An arginine sits on a strand of lipoprotein LpqN, with acidic side chains nearby and greasy valine and leucine residues a little further along the surface. That mixed patch is the target here, and an 86-residue minibinder meets it with its third and fourth helices. Every structure and outcome below reflects how a prediction model sees the interface; nothing is measured in a lab.

Target sequence: MTSQQVFPSEAFPAYPIISVNAPAGWTQQVVPDAVGALLAPAAEGRYTANVVISVSRRLPGYQLQDIAASVDSFLDALPDAVLLGTEPVVINGRDWHVREARYSHPQAGSLAQFTAVTVVHQHAAADIVQLTGSCQPSEDEDLKAIYSLVASADVTPAPLPAQ

Starting binder: SLRDAVEDDPEMKSDLEDLDSGLDNKRFAKFAGKVYRAARKNGVDPDTLDELRKLIDKLFVAKHSGDPNVGDIARALRDFIKALLA

Here is the predicted structure of the unmutated complex.
């Protein structure tokens, strides 16, 4: 007799529940390899500001400082990047590491990037949740929108399945 | 203070000492970013931080687009940083 196996389960939990507040007119869109994405209203000739949400699963015991320690190494590898912030911050009672930088993209030109990471300790897993915001540096409204969206992030472990 | 924070960091102190003799654009842009981060940590008021960020963004965009005004933008940023650290 075989045994039915169902995913997610207590032993293999669902990804965390992720909530953010976005400006009016921003819409969800499917992006490959992301668990979520929000895009500003499209406008002709303008880079579309966006926030992409991703999750990377690790074994229990992985800590936020393990990710934070690697961020500076990554920045040293970006020859034109200008770092404007890399710091711990508390958002909705959870520790995050937030990075803000400027860099040159081959197709899009000059871009601002916001990277916010946290670790959600779940049953049997440590899930790295990352919000990556992108916009043109000249678009002050988009910069502030992404900052406000990241500052609203609320991330909680998924509820265990019934049974 | 902000000035103390800059002088306590050997790389920023060196950049500051070389500021009047000229930094190349890459070194200058990275220095300005370091000053911005130090200003955030030392409680510089939000309007001043916002003005500094906008100048850094102007320089970054001008540099990578080949804007003929890049020299004037760099001078404006240099003067802003010197006033901020005075």
């Amino acid at each position: 007799m075989t045994s039915q196996q169902v995913f997610p389960s207590e032993a293999f939990p669902a990804y965390p529940i992720i909530s953010v507040n976005a400006p009016a007119g921003w819409t969800q869109q499917v992006v490959p390899d992301a668990v979520g994405a929000l895009l500003a209203p499209a406008a002709e000739g303008r880079y579309t500001a966006n926030v992409v949400i991703s999750v990377s699963r690790r074994l229990p015991g992985y800590q936020l400082q393990d990710i934070a320690a690697s961020v500076d190494s990554f920045l040293d590898a970006l020859p034109d990047a200008v770092l404007l912030g890399t710091e711990p911050v508390v958002i909705n009672g959870r520790d995050w590491h937030v990075r803000e930088a400027r860099y040159s993209h081959p197709q899009a030109g000059s871009l601002a990037q916001f990277t916010a990471v946290t670790v959600v300790h779940q049953h049997a897993a440590a899930d790295i949740v990352q919000l990556t915001g992108s916009c043109q540096p000249s678009e002050d409204e988009d910069l502030k929108a992404i900052y406000s969206l990241v500052a609203s992030a609320d991330v909680t472990p998924a509820p265990l399945p019934a049974q | 203070s902000l000035r103390d924070a800059v002088e306590d960091d050997p790389e920023m102190k060196s950049d500051l000492e070389d500021l009047d003799s000229g930094l190349d654009n890459k070194r200058f842009a990275k220095f300005a970013g370091k000053v911005y981060r130090a200003a955030r940590k030392n409680g510089v008021d939000p309007d001043t931080l916002d003005e500094l960020r906008k100048l850094i963004d102007k320089l970054f965009v001008a540099k990578h687009s080949g804007d003929p005004n890049v020299g004037d933008i760099a001078r404006a940023l240099r003067d802003f940083i010197k006033a901020l650290l005075a």

Each swap changes the binder, building on the running best.

## Positions 37 and 53

Is it true that Arg37→Trp with Arg53→Lys would leave binding unaffected?

Prediction: No, binding would drop sharply. Arg37 lies along the target's Leu83–Gly85 stretch, hydrogen-bonding to its backbone, while Arg53 forms a salt bridge with the target's Asp140. The variant has no reliable modelled placement, and this pairing cannot separate the swaps' effects.

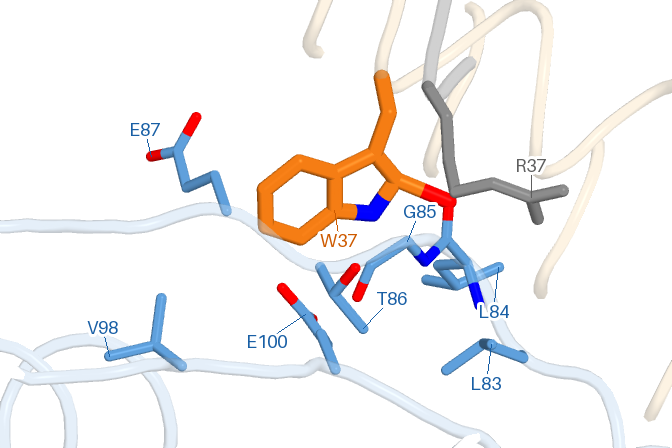
Arg37→Trp near the target's Leu83–Glu87, with the old side chain gray, the new one orange and target residues blue. Dashes in these pictures mark polar contacts in a single prediction; the description keeps to bonds found in a majority of the models.

## Position 56

True or false: Ile56→Glu would outperform the running best.

Prediction: False, it would badly underperform. Ile56, on helix 4, rests against the target's Leu84. With glutamate the docking becomes uncertain, plausibly because a charge is costly against a greasy leucine.

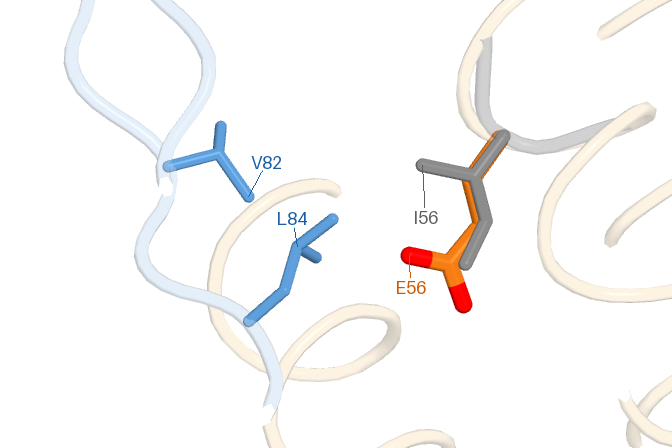
Ile56→Glu beside the target's Val82 and Leu84.

## Position 26

After Lys26→Arg, does the binder attach better?

Prediction: Yes, it attaches better. On helix 3, lysine only grazes the target's Pro79, whereas arginine forms a salt bridge with the target's Asp80. Its broad charged tip probably spans that gap more easily. Arg26 is carried forward.

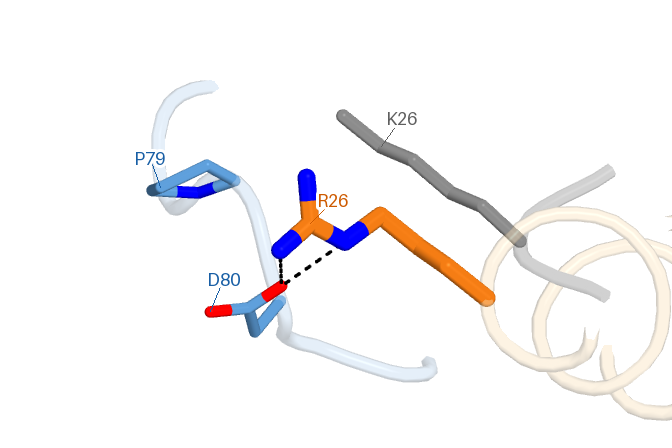
Lys26→Arg beside the target's Pro79 and Asp80.

## Position 60

Is the Phe60→Glu variant a stronger binder or a weaker one?

Prediction: A weaker one. Phe60 reaches from helix 4 to the target's Val82, Arg102, Tyr103 and Ser110. Glutamate touches only Arg102, with no salt bridge, so the loss of the ring's broad coverage likely explains the drop.

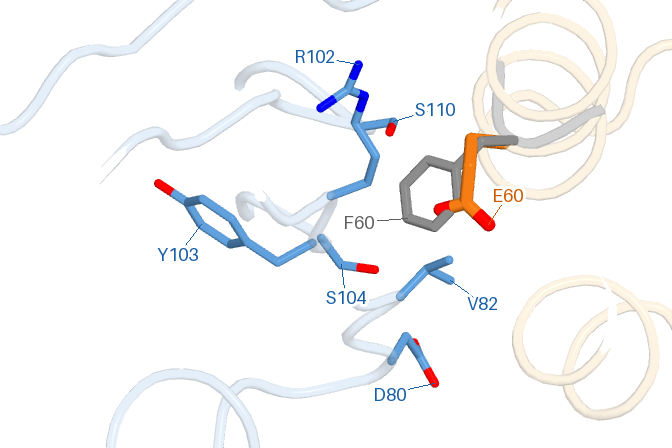
Phe60→Glu among the target's Val82, Arg102, Tyr103 and Ser110.

## Position 57

Is Asp57→Met an improvement on the running best?

Prediction: No, a big step backward. Asp57, on helix 4, pairs with the target's Arg102 and leans on its Pro137. Uncharged methionine cannot make that salt bridge, which may be why no convincing complex emerges.

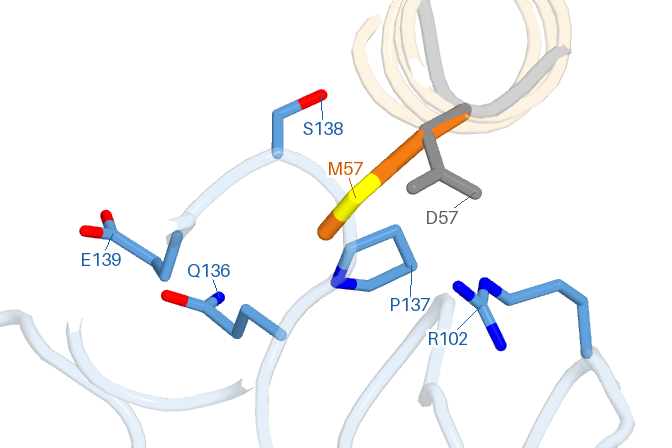
Asp57→Met, laid onto the earlier design's pose, near the target's Arg102 and Pro137.

## Position 61

Would Val61→Trp leave binding unaffected?

Prediction: No, binding would fall steeply. Valine sits against Pro137 in a target loop, while tryptophan meets the flanking Gln136 and Ser138 instead. The binder's Arg40 also loses its hydrogen bond to the target's Leu84, suggesting that the bulky ring shifts the whole fit.

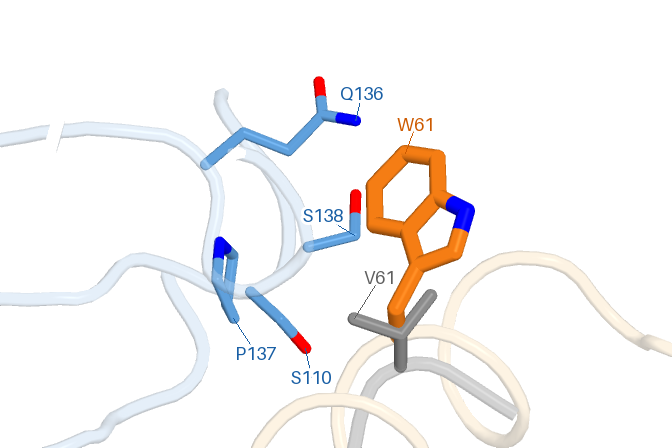
Val61→Trp beside the target's Gln136, Pro137 and Ser138.

## Position 40

True or false: Arg40→Leu would beat the running best.

Prediction: False, it would underperform. From helix 3, Arg40 hydrogen-bonds to the target's Leu84 backbone and pairs with its Glu87. Leucine settles against the target's Gly85 and Thr86, apparently a poor trade for those polar links.

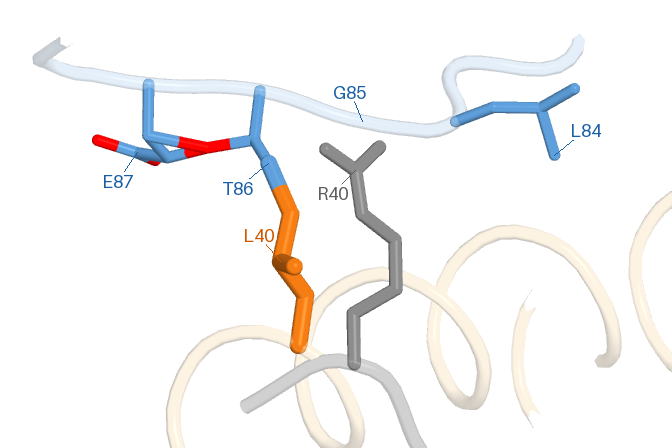
Arg40→Leu along the target's Leu84–Glu87.

## Position 29

Does Ala29→Ile make the binder attach better?

Prediction: Yes, it does. Alanine, on helix 3, scarcely reaches the target's Val82; isoleucine nestles against it, probably filling a hydrophobic gap. The binder's Asp57 and His64 also gain packing against the target's Arg102 and Ser104, respectively. Ile29 joins the running best.

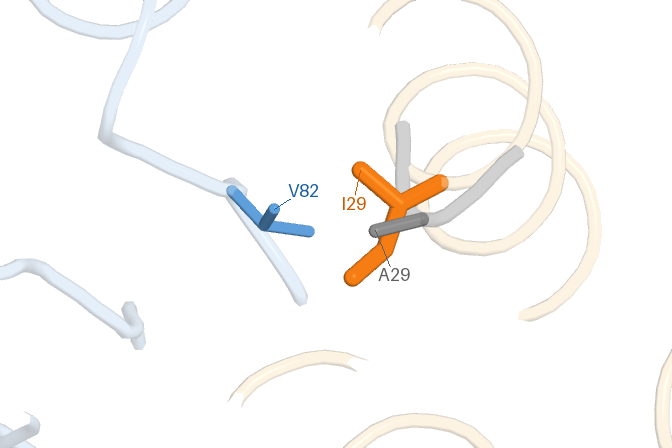
Ala29→Ile beside the target's Val82.

## Position 29 again

Which better describes Ile29→Tyr: stronger or weaker?

Prediction: Much weaker. Tyrosine still contacts the target's Val82, but the binder's Lys30 loses its hydrogen bonds to the target backbone at Leu78 and Ala81. The ring may be too large, nudging helix 3 out of place.

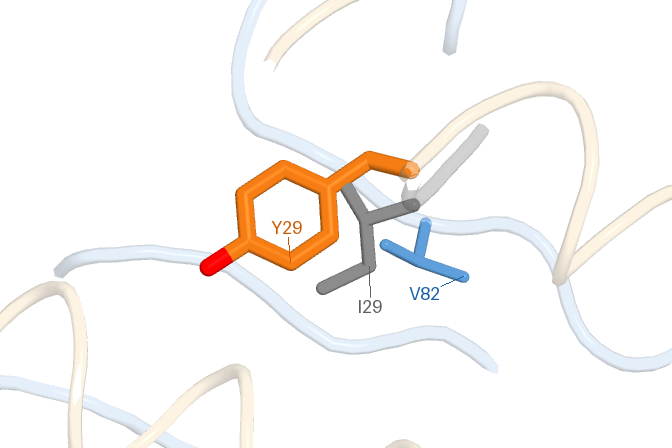
Ile29→Tyr beside the target's Val82.

## Position 37

Does Arg37→Ser improve on the running best?

Prediction: No, they are roughly equal. Serine gives up arginine's hydrogen bond and close fit along the target's Leu83–Gly85, and the binder's Arg40 loses its salt bridge. New packing, from the binder's Lys41 onto the target's Glu87 and from its His64 onto the target's Asp80, may compensate. Arg37 stays for now.

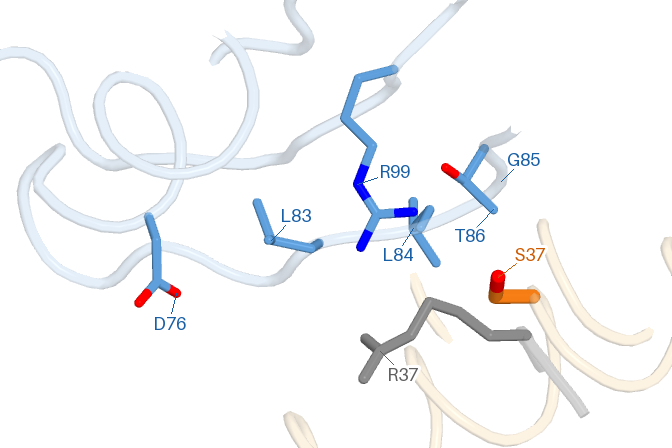
Arg37→Ser near the target's Leu83–Thr86 and Arg99.

## Position 57 again

Is it true that Asp57→Lys would make no difference?

Prediction: No, binding would drop sharply. The salt bridge partner of the target's Arg102 becomes a like charge, and the model cannot settle on a complex. Together with the methionine result, this suggests the spot needs an acid.

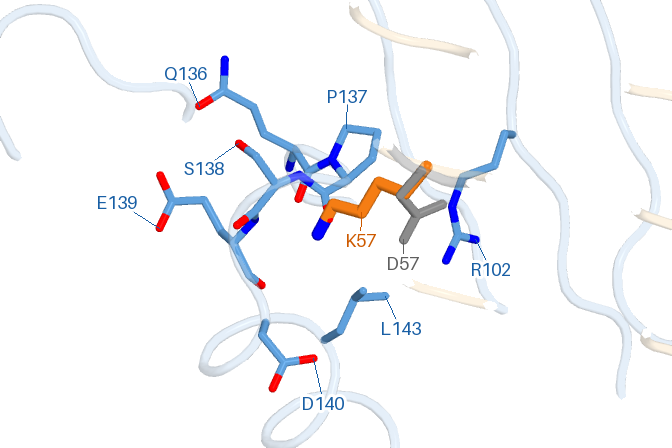
Asp57→Lys, laid onto the earlier design's pose, near the target's Arg102 and Pro137.

## Position 37 again

True or false: Arg37→Ile would outperform the running best.

Prediction: True, it would. Isoleucine drops arginine's hydrogen bond to the target's Leu83 but, unlike serine, stays snug along Leu83, Leu84 and Gly85. A compact hydrophobic group seems to suit this stretch, and Ile37 is kept.

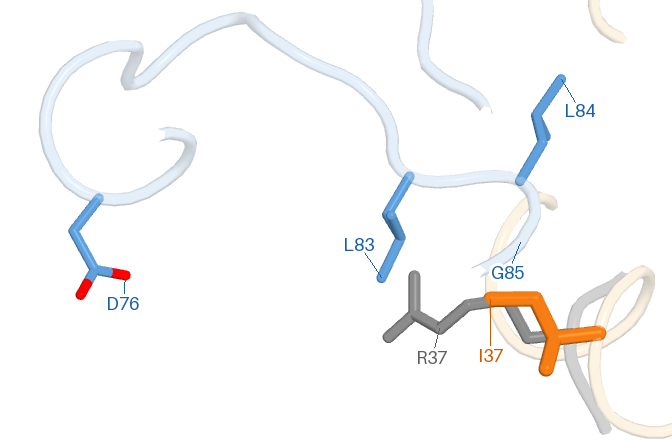
Arg37→Ile beside the target's Leu83, Leu84 and Gly85.

## Positions 26 and 36

After Arg26→Thr and Tyr36→Lys, does the binder attach better?

Prediction: Yes, it attaches better. Thr26 gives up the salt bridge to the target's Asp80 and makes no lasting contact. Further along helix 3, Lys36 replaces tyrosine's packing against the target's Leu84 with a hydrogen bond to that residue's backbone. The binder's Arg40 gains packing on the target's Glu87, while its Lys30 loses backbone hydrogen bonds. Neither swap can be credited alone, and both are carried forward.

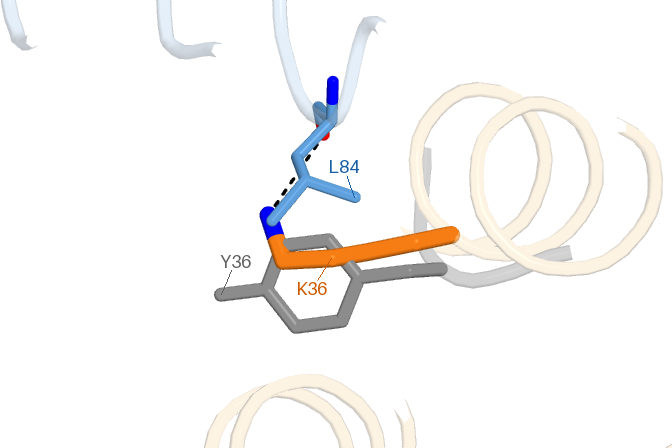
Tyr36→Lys beside the target's Leu84.

## Position 53

Is the Arg53→Leu variant stronger or weaker?

Prediction: Far weaker. Arg53, on helix 4, pairs with the target's Asp140 and lies against its Leu143, despite the like charges of the target's Arg102 and Lys144 nearby. With leucine there is no dependable docking, perhaps because the salt bridge is gone.

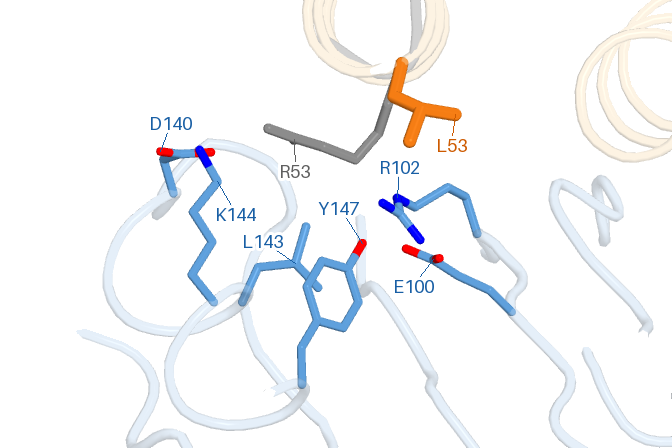
Arg53→Leu, laid onto the earlier design's pose, near the target's Asp140, Leu143 and Lys144.

## Position 53 again

Is Arg53→Lys, on its own, an improvement?

Prediction: No, a large step backward. Lysine keeps the positive charge, yet the complex again becomes uncertain. Arginine's reach and forked tip may be needed to engage the target's Asp140. This swap could also account for the first variant's result, leaving Trp37's effect unknown.

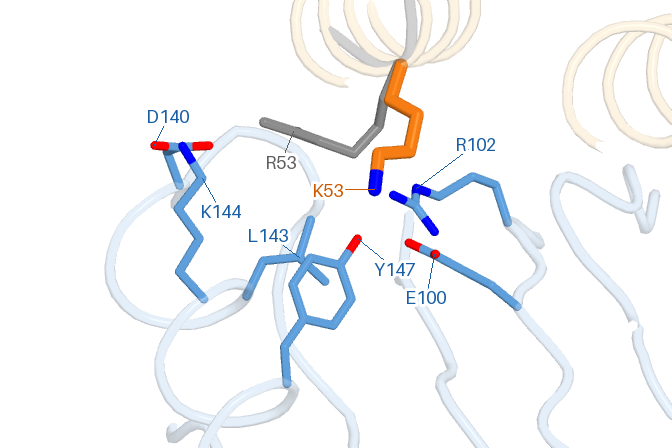
Arg53→Lys, laid onto the earlier design's pose, near the target's Arg102, Asp140 and Leu143.

## Position 33

Would Gly33→Val leave binding unaffected?

Prediction: No, binding would plunge. Gly33, on helix 3, only brushes the target's Leu83 and Leu84. With valine the binder finds no trustworthy placement, probably because the helix passes too close for a branched side chain.

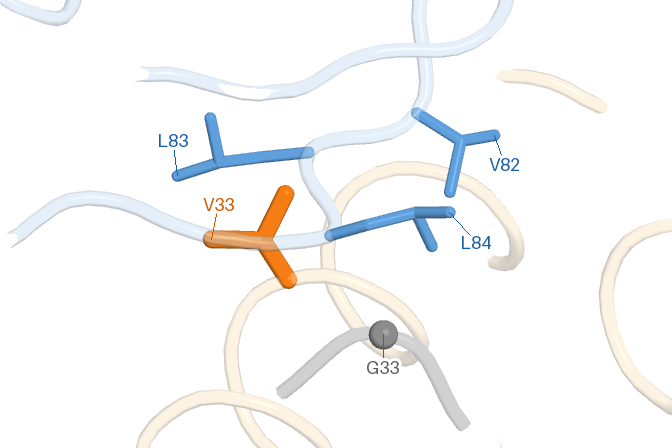
Gly33→Val, laid onto the earlier design's pose, near the target's Val82–Leu84.

## What LpqN wants

The best design carries Thr26, Ile29, Lys36 and Ile37. Its modelled interface is confident, and it is predicted to bind far better than the start.

Final binder: SLRDAVEDDPEMKSDLEDLDSGLDNTRFIKFAGKVKIAARKNGVDPDTLDELRKLIDKLFVAKHSGDPNVGDIARALRDFIKALLA

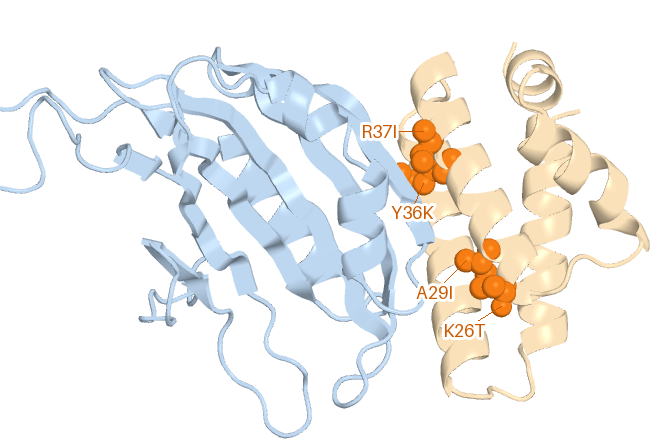
The final complex, with the target pale blue, the binder pale orange and side chains that differ from the start as orange spheres.

Along the target's Val82–Gly85 strand, the predictions favor medium-sized hydrophobic side chains: isoleucine at binder positions 29, 37 and 56, with glycine at 33 apparently leaving room for a close approach. On helix 4, they favor the broad ring of Phe60 and a small Val61 against the target's Pro137.

They also favor specific charge pairs: binder Asp57 with target Arg102, binder Arg53 with target Asp140, and binder Arg40 with target Glu87. The binder's Lys36 reaches the target backbone, though its benefit is seen only alongside Thr26.

By these predictions, the things to avoid are large rings at binder positions 29 and 61, valine at 33, acids at 56 and 60, and disturbing those charge pairs, even with a swap as mild as arginine to lysine at 53.